The target was small ribosomal subunit protein uS15 from Synechococcus sp.: MALLQQEKQQIIESYRLHDTDTGSAEVQVALLTSRINQLSQHLQRNPKDFNSRRGLLMMIGRRKRLLNYIAKHSPDRFRELAERLNIRVKK

The starting design was an 87-residue minibinder: MNELIEKIFDELEFIANVLEQVIKEMGIDDKEAKKKLKELKKRLKKFKKDFEKKEEGTQDDLDELYEIADLADEIRDLLIEAIDAMQ

A model of the two together, with the target as the first chain:
Amino acid sequence: MALLQQEKQQIIESYRLHDTDTGSAEVQVALLTSRINQLSQHLQRNPKDFNSRRGLLMMIGRRKRLLNYIAKHSPDRFRELAERLNIRVKK
Amino acid sequence: MNELIEKIFDELEFIANVLEQVIKEMGIDDKEAKKKLKELKKRLKKFKKDFEKKEEGTQDDLDELYEIADLADEIRDLLIEAIDAMQ
Repeated sequence: MALLQQEKQQIIESYRLHDTDTGSAEVQVALLTSRINQLSQHLQRNPKDFNSRRGLLMMIGRRKRLLNYIAKHSPDRFRELAERLNIRVKK
Repeated sequence: MNELIEKIFDELEFIANVLEQVIKEMGIDDKEAKKKLKELKKRLKKFKKDFEKKEEGTQDDLDELYEIADLADEIRDLLIEAIDAMQ
């Protein structure tokens, strides 16, 4: 399912309020997750949109690299992020 | 530790599904990409089976997932090249 704008807004507010220095990496991961889900849904309706499929591949790579970076350098923050994404994504 | 491992694993399963759908929907005929995707899916399936038998994950489990992530990157790069060649 595509993420709704109100769910996107909740994700931004949650990550922004947690820690002043988390506004870059954790917010980027959460926003990429929302955009990836929306683009995936778009591609179900438009399977031959080659440019969007290339964009999807780029975004999944960026999210993976950010997640690995956070996990490697800030294991405690990654644990919190994973918990929040689980909760937010399931809602 | 288990939550970290589970989240990275879920991410890699999602990525594997995206890679497979790109190959299928775009009709990509790259034998190397298809072979690597088969290996990726096999390693993810084995990881899940082995991890489910454990009470706790370890750094070795994370290191395996990072290797699987590198394989996913290799496939992603091959698919981007294939898409670019089709244009």

The site was a mostly helical surface where the target's hydrophobic F50, L56, L57, I60, L67 and F78 lay among its positively charged R53, R54, R63 and K64. The binder met it with helices 1 and 3, offering a mix of nonpolar and acidic side chains. All structures and outcomes here were computed, not measured. Each round mutated the working design, meaning the best binder up to that point.

## Round 1: Positions 3, 7 and 8

With E3->M, K7->T and I8->L in helix 1, predicted affinity went sharply up. E3 had lacked a steady partner, whereas M3 rested against target R79 and A82. Position 7 switched from target A82 to F78, which position 8 continued to touch. Better nonpolar coverage may explain the gain, though no mutation can take sole credit. All three entered the working design.

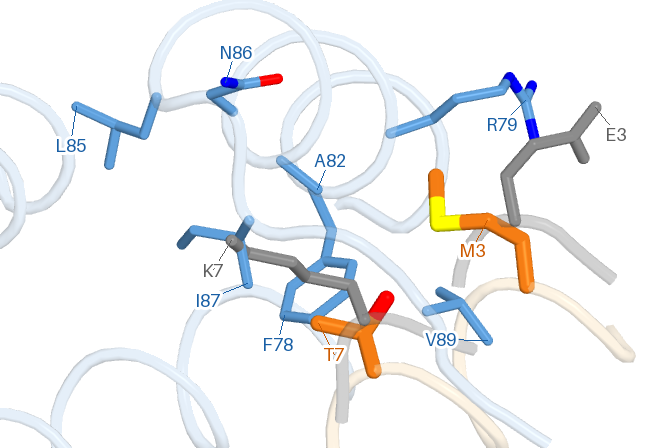
K7->T and E3->M near target F78, R79 and A82, with old side chains gray, new ones orange and target residues blue. Only one of the repeated predictions is pictured each time, with dashes for its possible hydrogen bonds; some don't hold up in repeat predictions, and the text doesn't count them.

## Round 2: Position 22

The V22->L variant showed a large loss in predicted affinity and was dropped. Both side chains reached from helix 1 to target R53 and L57, but binder E25 and E11 lost hydrogen bonds to target K48 and K64, respectively. The larger leucine may have nudged the helix out of place.

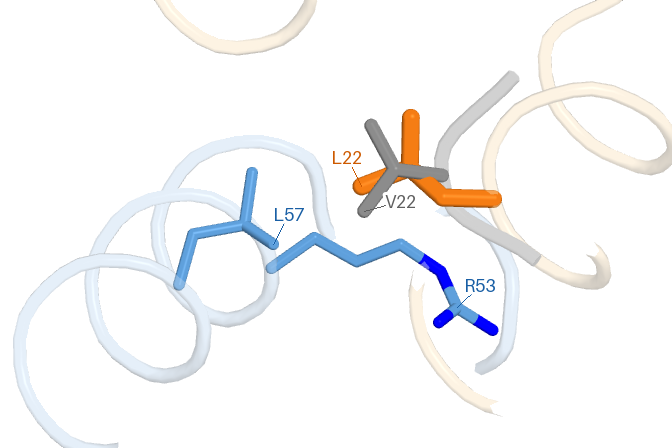
V22->L beside target R53 and L57.

## Round 3: Positions 6, 11 and 79

The predicted effect of E6->M, E11->K and L79->F on binding was a large reduction, with no reliable placement on the target. Binder E6 and L79 had contributed little contact, but E11 had formed a salt bridge with target R63. Putting a positive lysine opposite that arginine is the likeliest cause. None was kept.

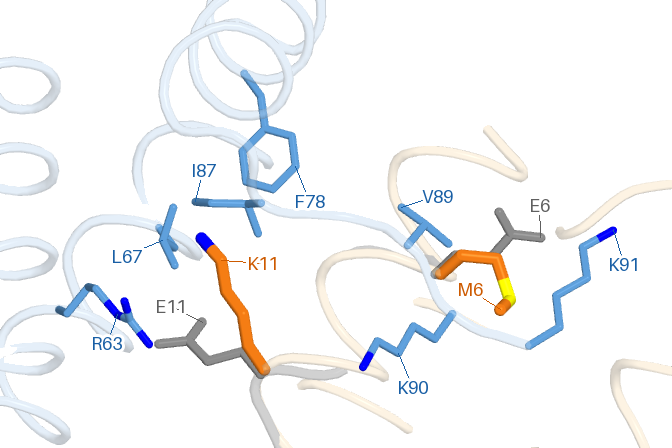
E11->K and E6->M, overlaid on the earlier design's pose, with target R63, L67 and K91.

## Round 4: Positions 14, 25 and 84

F14->L, E25->Q and D84->G sent predicted affinity far down and were discarded. Binder F14 had touched target I36, while E25 and D84 had paired with target K48 and R54. The new complex was too uncertain to inspect, but removing two acids plausibly weakened the attraction to this basic surface.

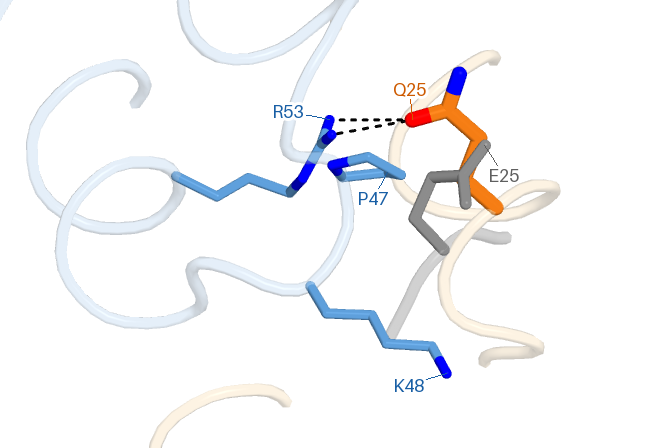
E25->Q near target P47, K48 and R53.

## Round 5: Positions 21, 76 and 80

Modelled against the target, the Q21->W, R76->Y and I80->E variant suffered a large loss in affinity. Binder Q21 had only grazed target R53, while R76 and I80 in helix 3 had covered target L57. A charged glutamate may suit that hydrophobic spot poorly, though there was no dependable structure to check. The working design stood.

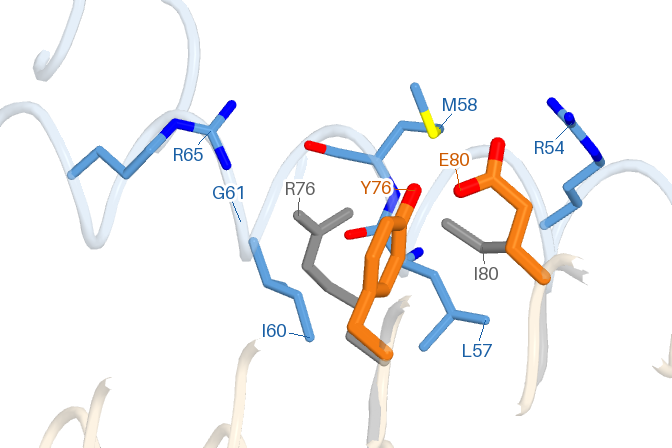
R76->Y and I80->E, overlaid on the earlier design's pose, near target L57, G61 and R65.

## Round 6: Position 73

Judged against the working design, D73->M greatly reduced predicted binding. This helix 3 aspartate had formed a salt bridge with target K64, which neutral methionine cannot do. The single mutation was enough to leave the binder's placement uncertain, suggesting that the charge pair is an anchor. D73 stayed.

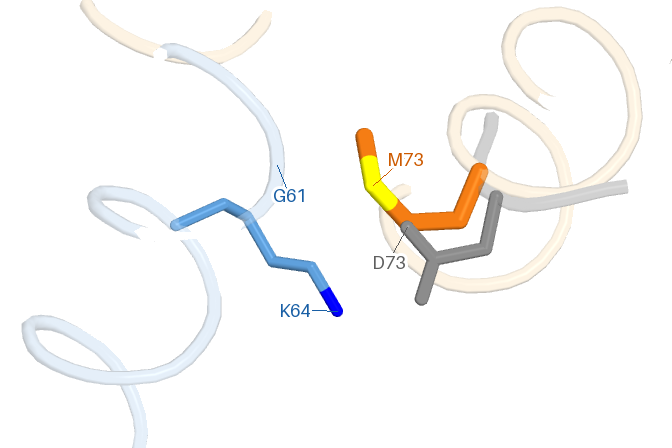
D73->M beside target G61 and K64.

## Round 7: Positions 25, 26 and 80

With E25->D, M26->V and I80->T, predicted affinity fell steeply. The shorter acid at 25 moved its salt bridge from target K48 to R53. V26 kept target F50 but lost R53, and T80 touched target R54 instead of L57. These smaller side chains may have lacked the reach to cover the site, and none was retained.

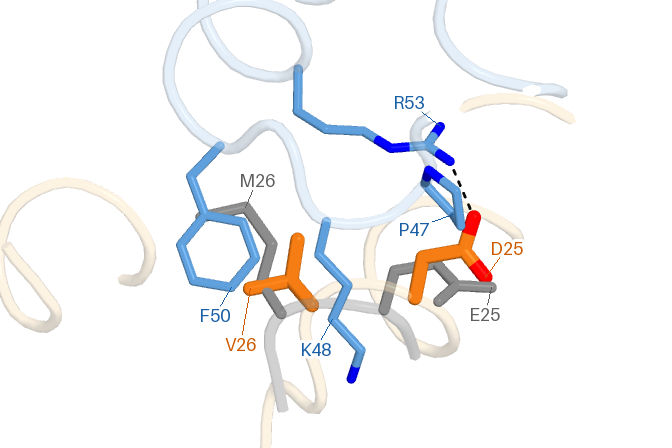
E25->D and M26->V among target P47, K48, F50 and R53.

## Round 8: Positions 7, 26 and 70

The variant carrying T7->F, M26->F and D70->K showed a large predicted loss in affinity and was set aside. F7 added contacts with target L67 and I87, and F26 with target K48, so touching more residues was not enough. Position 70 had no steady partner either way. Crowding or the added positive charge could be responsible, but the contacts do not settle it.

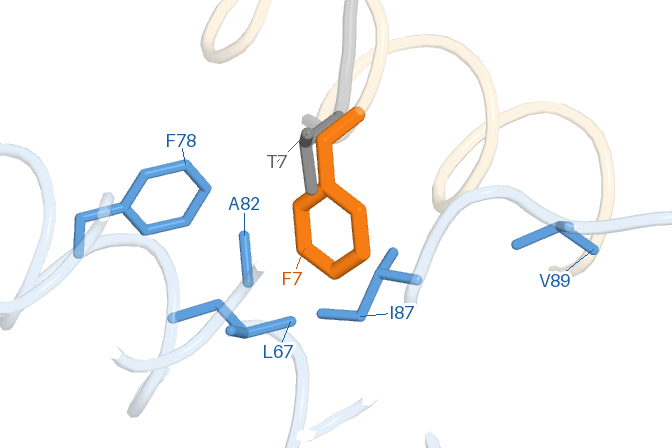
T7->F near target L67, F78 and I87.

## Round 9: Position 83

The predicted effect of I83->L on binding was an improvement. Near the end of helix 3, isoleucine had lain against target R54, and leucine reached target F50 as well. Binder Q87 also met that ring, and M26 gained target K48, although E11 lost its hydrogen bond to the backbone of target K64. Leucine branches farther from the backbone, which probably fitted this corner better. L83 joined the working design.

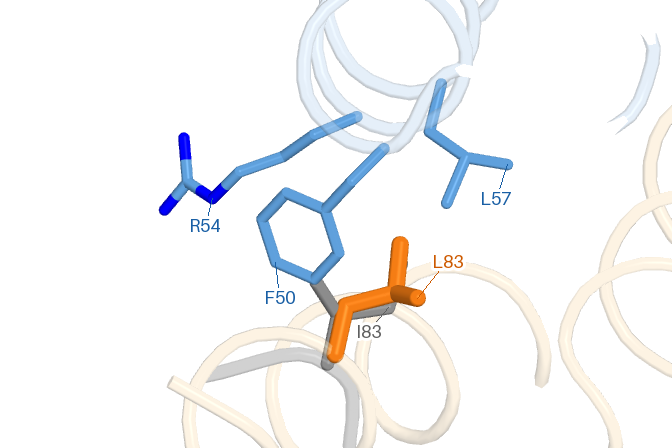
I83->L beside target F50, R54 and L57.

## Round 10: Position 3

With M3->Y, predicted affinity was essentially flat. Tyrosine kept the contact with target R79 and traded target E83 for A82. The start of helix 1 seemed to accept either a flexible chain or a ring, and M3 remained.

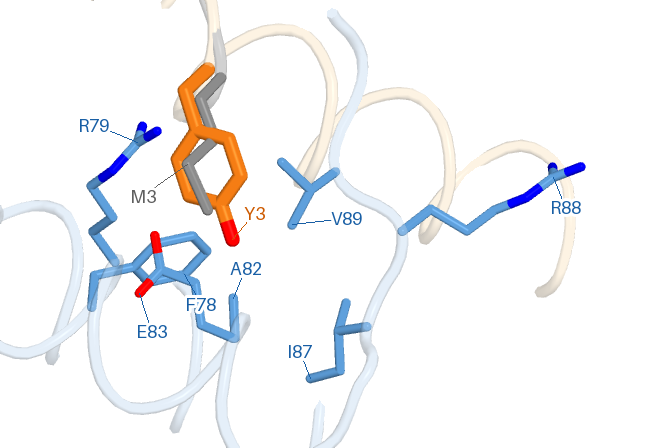
M3->Y near target R79, A82 and E83.

## Round 11: Positions 6, 12 and 14

The E6->G, L12->G and F14->I variant had a large computed loss in affinity. I14 lost phenylalanine's contact with target I36, and binder E25 lost its salt bridge to target K48. Positions 6 and 12 had hardly engaged the target, but two flexible glycines could have destabilized helix 1. The set was dropped.

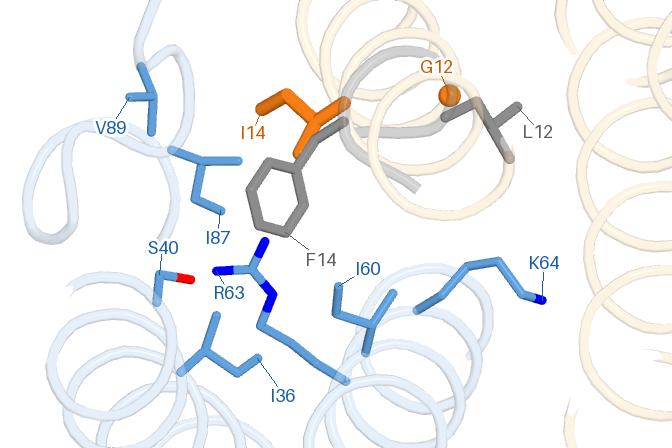
F14->I and L12->G with target I36, I60 and K64.

## Round 12: Positions 21, 73 and 84

Compared with the working design, Q21->S, D73->I and D84->I greatly reduced predicted binding and were rejected. No trustworthy arrangement of the complex emerged. Binder Q21 had been peripheral, but the aspartates had tied helix 3 to target K64 and R54. Isoleucine cannot form those salt bridges, a likely explanation that agrees with round 6.

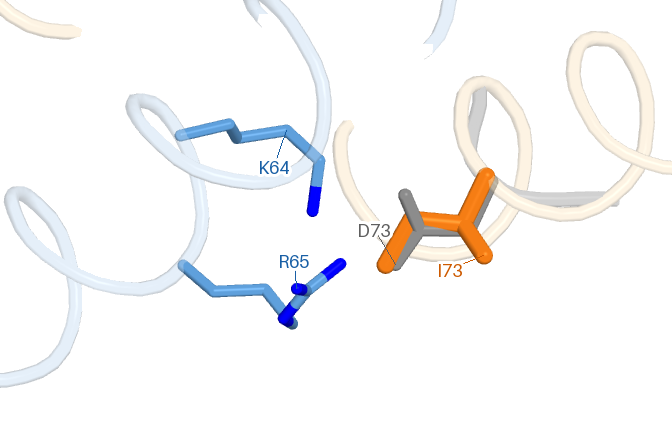
D73->I, overlaid on the earlier design's pose, beside target K64 and R65.

## Round 13: Positions 8, 66 and 84

After L8->F, Y66->T and D84->E, predicted affinity went far down. Position 8 left target F78 for N68, and T66 gave up tyrosine's contacts with target N68 and K72. E84 preserved the salt bridge to target R54, so lost packing seems the likelier cause. Nothing carried forward.

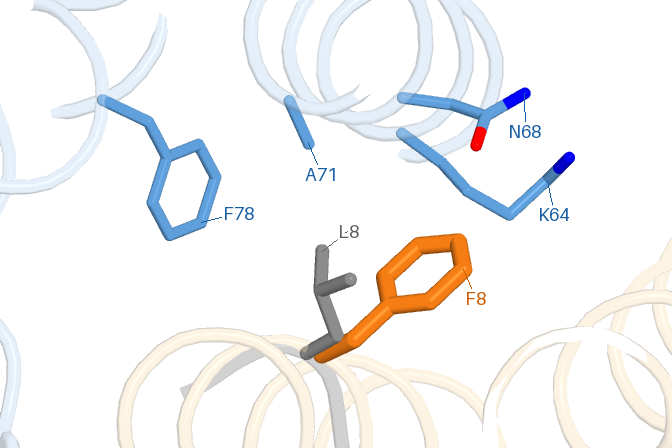
L8->F near target N68, A71 and F78.

## Round 14: Position 6

The E6->D variant showed no real change in predicted affinity. Neither acid held a steady contact with the target, and the charge was conserved, so there was probably little to disturb. The working design kept E6.

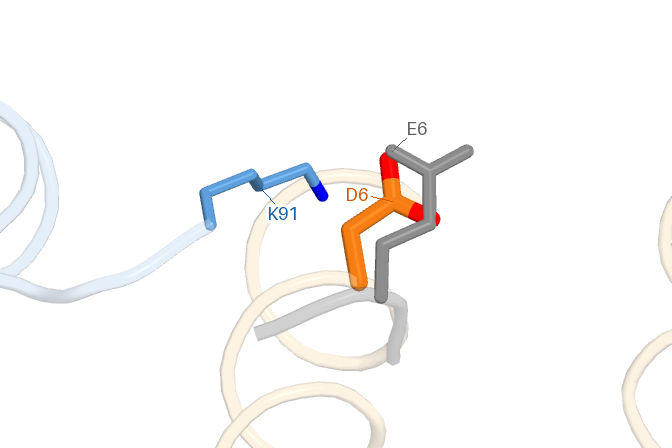
E6->D with target K91.

## Round 15: Positions 4, 11 and 69

Together, L4->V, E11->D and A69->G improved predicted binding over the working design. V4 still touched target F78, and D11 kept both the salt bridge to target R63 and the contact with L67. In helix 3, G69 only brushed target K64, where alanine had rested. Binder L8 gained target L67, hinting that smaller side chains let the surfaces settle closer. All three were adopted, with their separate contributions unknown.

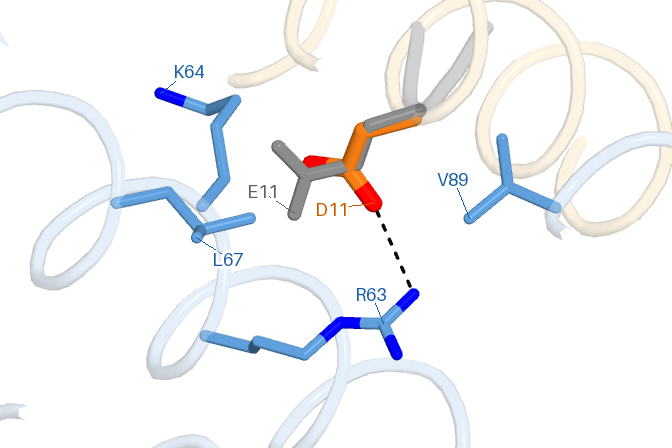
E11->D beside target R63, K64 and L67.

## Round 16: Positions 11, 12 and 66

D11->N, L12->P and Y66->R drove predicted affinity sharply down, and the binder shifted on the target. Neutral N11 lost the salt bridge to target R63, while R66 lost tyrosine's hold on target N68 and K72. Proline may also have distorted helix 1. None was kept.

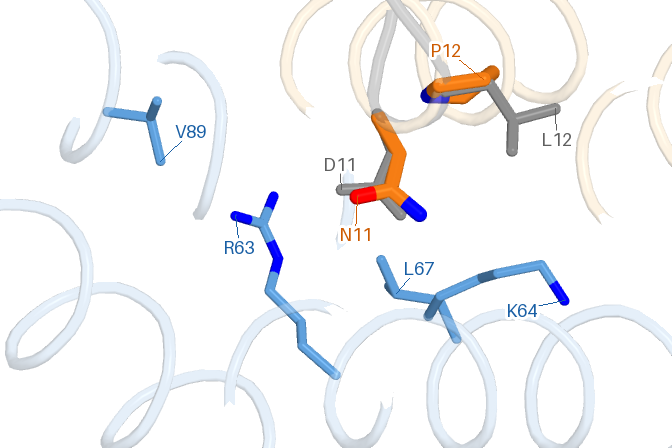
D11->N and L12->P near target R63, K64 and L67.

## Round 17: Positions 3, 17 and 19

Modelled against the target, the M3->Y, N17->D and L19->S variant had about the same affinity. Y3 added target A82 and R88 to methionine's contacts, with no evident benefit. Binder positions 17 and 19 had little or no target contact before or after, which may explain their tolerance. The working design was unchanged.

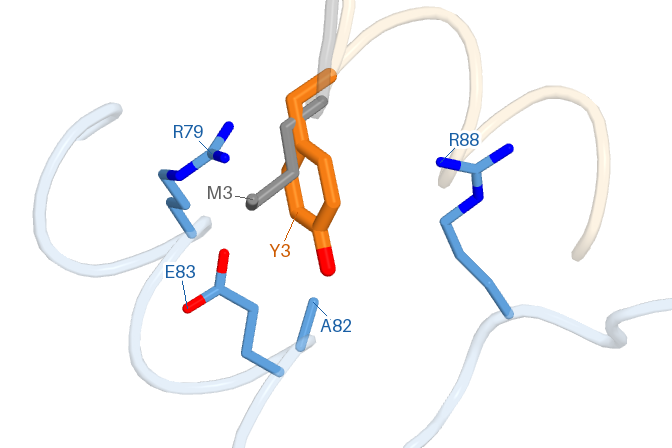
M3->Y among target R79, A82, E83 and R88.

## Round 18: Positions 7, 8 and 18

The predicted effect of T7->S, L8->I and V18->F on binding was a reduction. S7 and I8 both stayed on target F78, but I8 no longer reached target L67. F18 added target L57 to L56 and I60, while binder E25 lost its salt bridge to target K48. The bulky ring may have lifted that end of helix 1. These mutations were left behind.

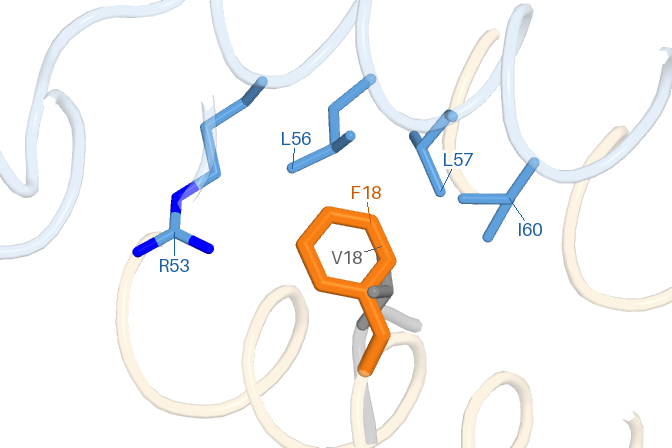
V18->F beside target L56, L57 and I60.

## Round 19: Positions 15, 21 and 76

With I15->V, Q21->I and R76->Y, predicted affinity dropped steeply. V15 kept target I60 but lost K64, I21 had no steady partner, and binder E25 let go of target P47 and K48. Y76 retained target L57 and G61 while removing a positive charge near target R65. Any relief from repulsion was apparently outweighed, and the set was discarded.

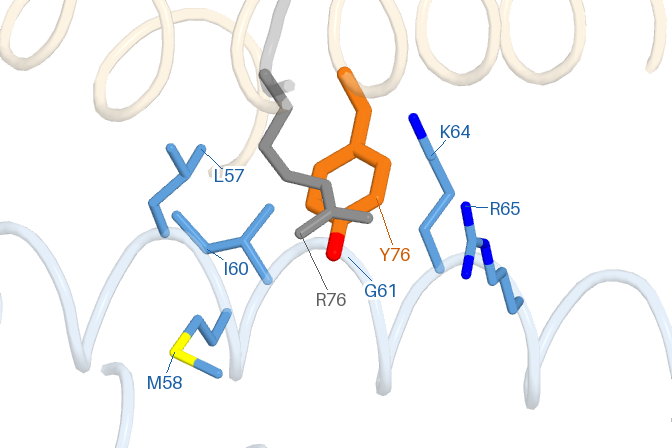
R76->Y near target L57, G61 and R65.

## What this target wants

The best design came from round 15 and was predicted to bind far better than the start. It combined E3->M, L4->V, K7->T, I8->L, E11->D, A69->G and I83->L.

Its sequence was: MNMVIETLFDDLEFIANVLEQVIKEMGIDDKEAKKKLKELKKRLKKFKKDFEKKEEGTQDDLDELYEIGDLADEIRDLLIEALDAMQ

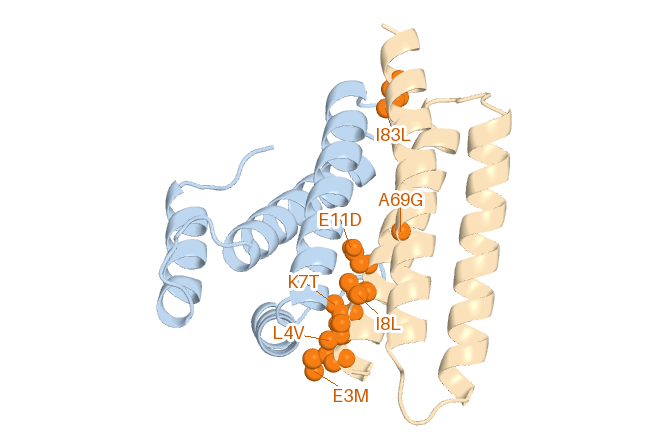
The final complex, with the target pale blue, the binder pale orange and side chains that differ from the start as orange spheres.

The predictions favor acids facing the target's basic residues: binder D11, E25, D73 and D84 opposite target R63, K48, K64 and R54, respectively. The evidence is cleanest for D73, the only one of these mutated alone.

Between those charges, they favor closely fitted packing. Binder V4, T7 and L8 covered target F78, while binder F14, I15, V18 and V22 lined the patch formed by target I36, L56, L57 and I60. Binder M26 and L83 met target F50, Y66 lay on target N68 and K72, and R76 and I80 covered target L57. Single mutations supported valine over leucine at 22 and leucine over isoleucine at 83, while position 3 accepted methionine or tyrosine.

The predictions argue against neutralizing or reversing the interface acids and against adding bulk where helix 1 already fits. With less certainty, since these mutations came in groups, they also disfavor glycine or proline within helix 1 and removing the rings at binder positions 14 and 66.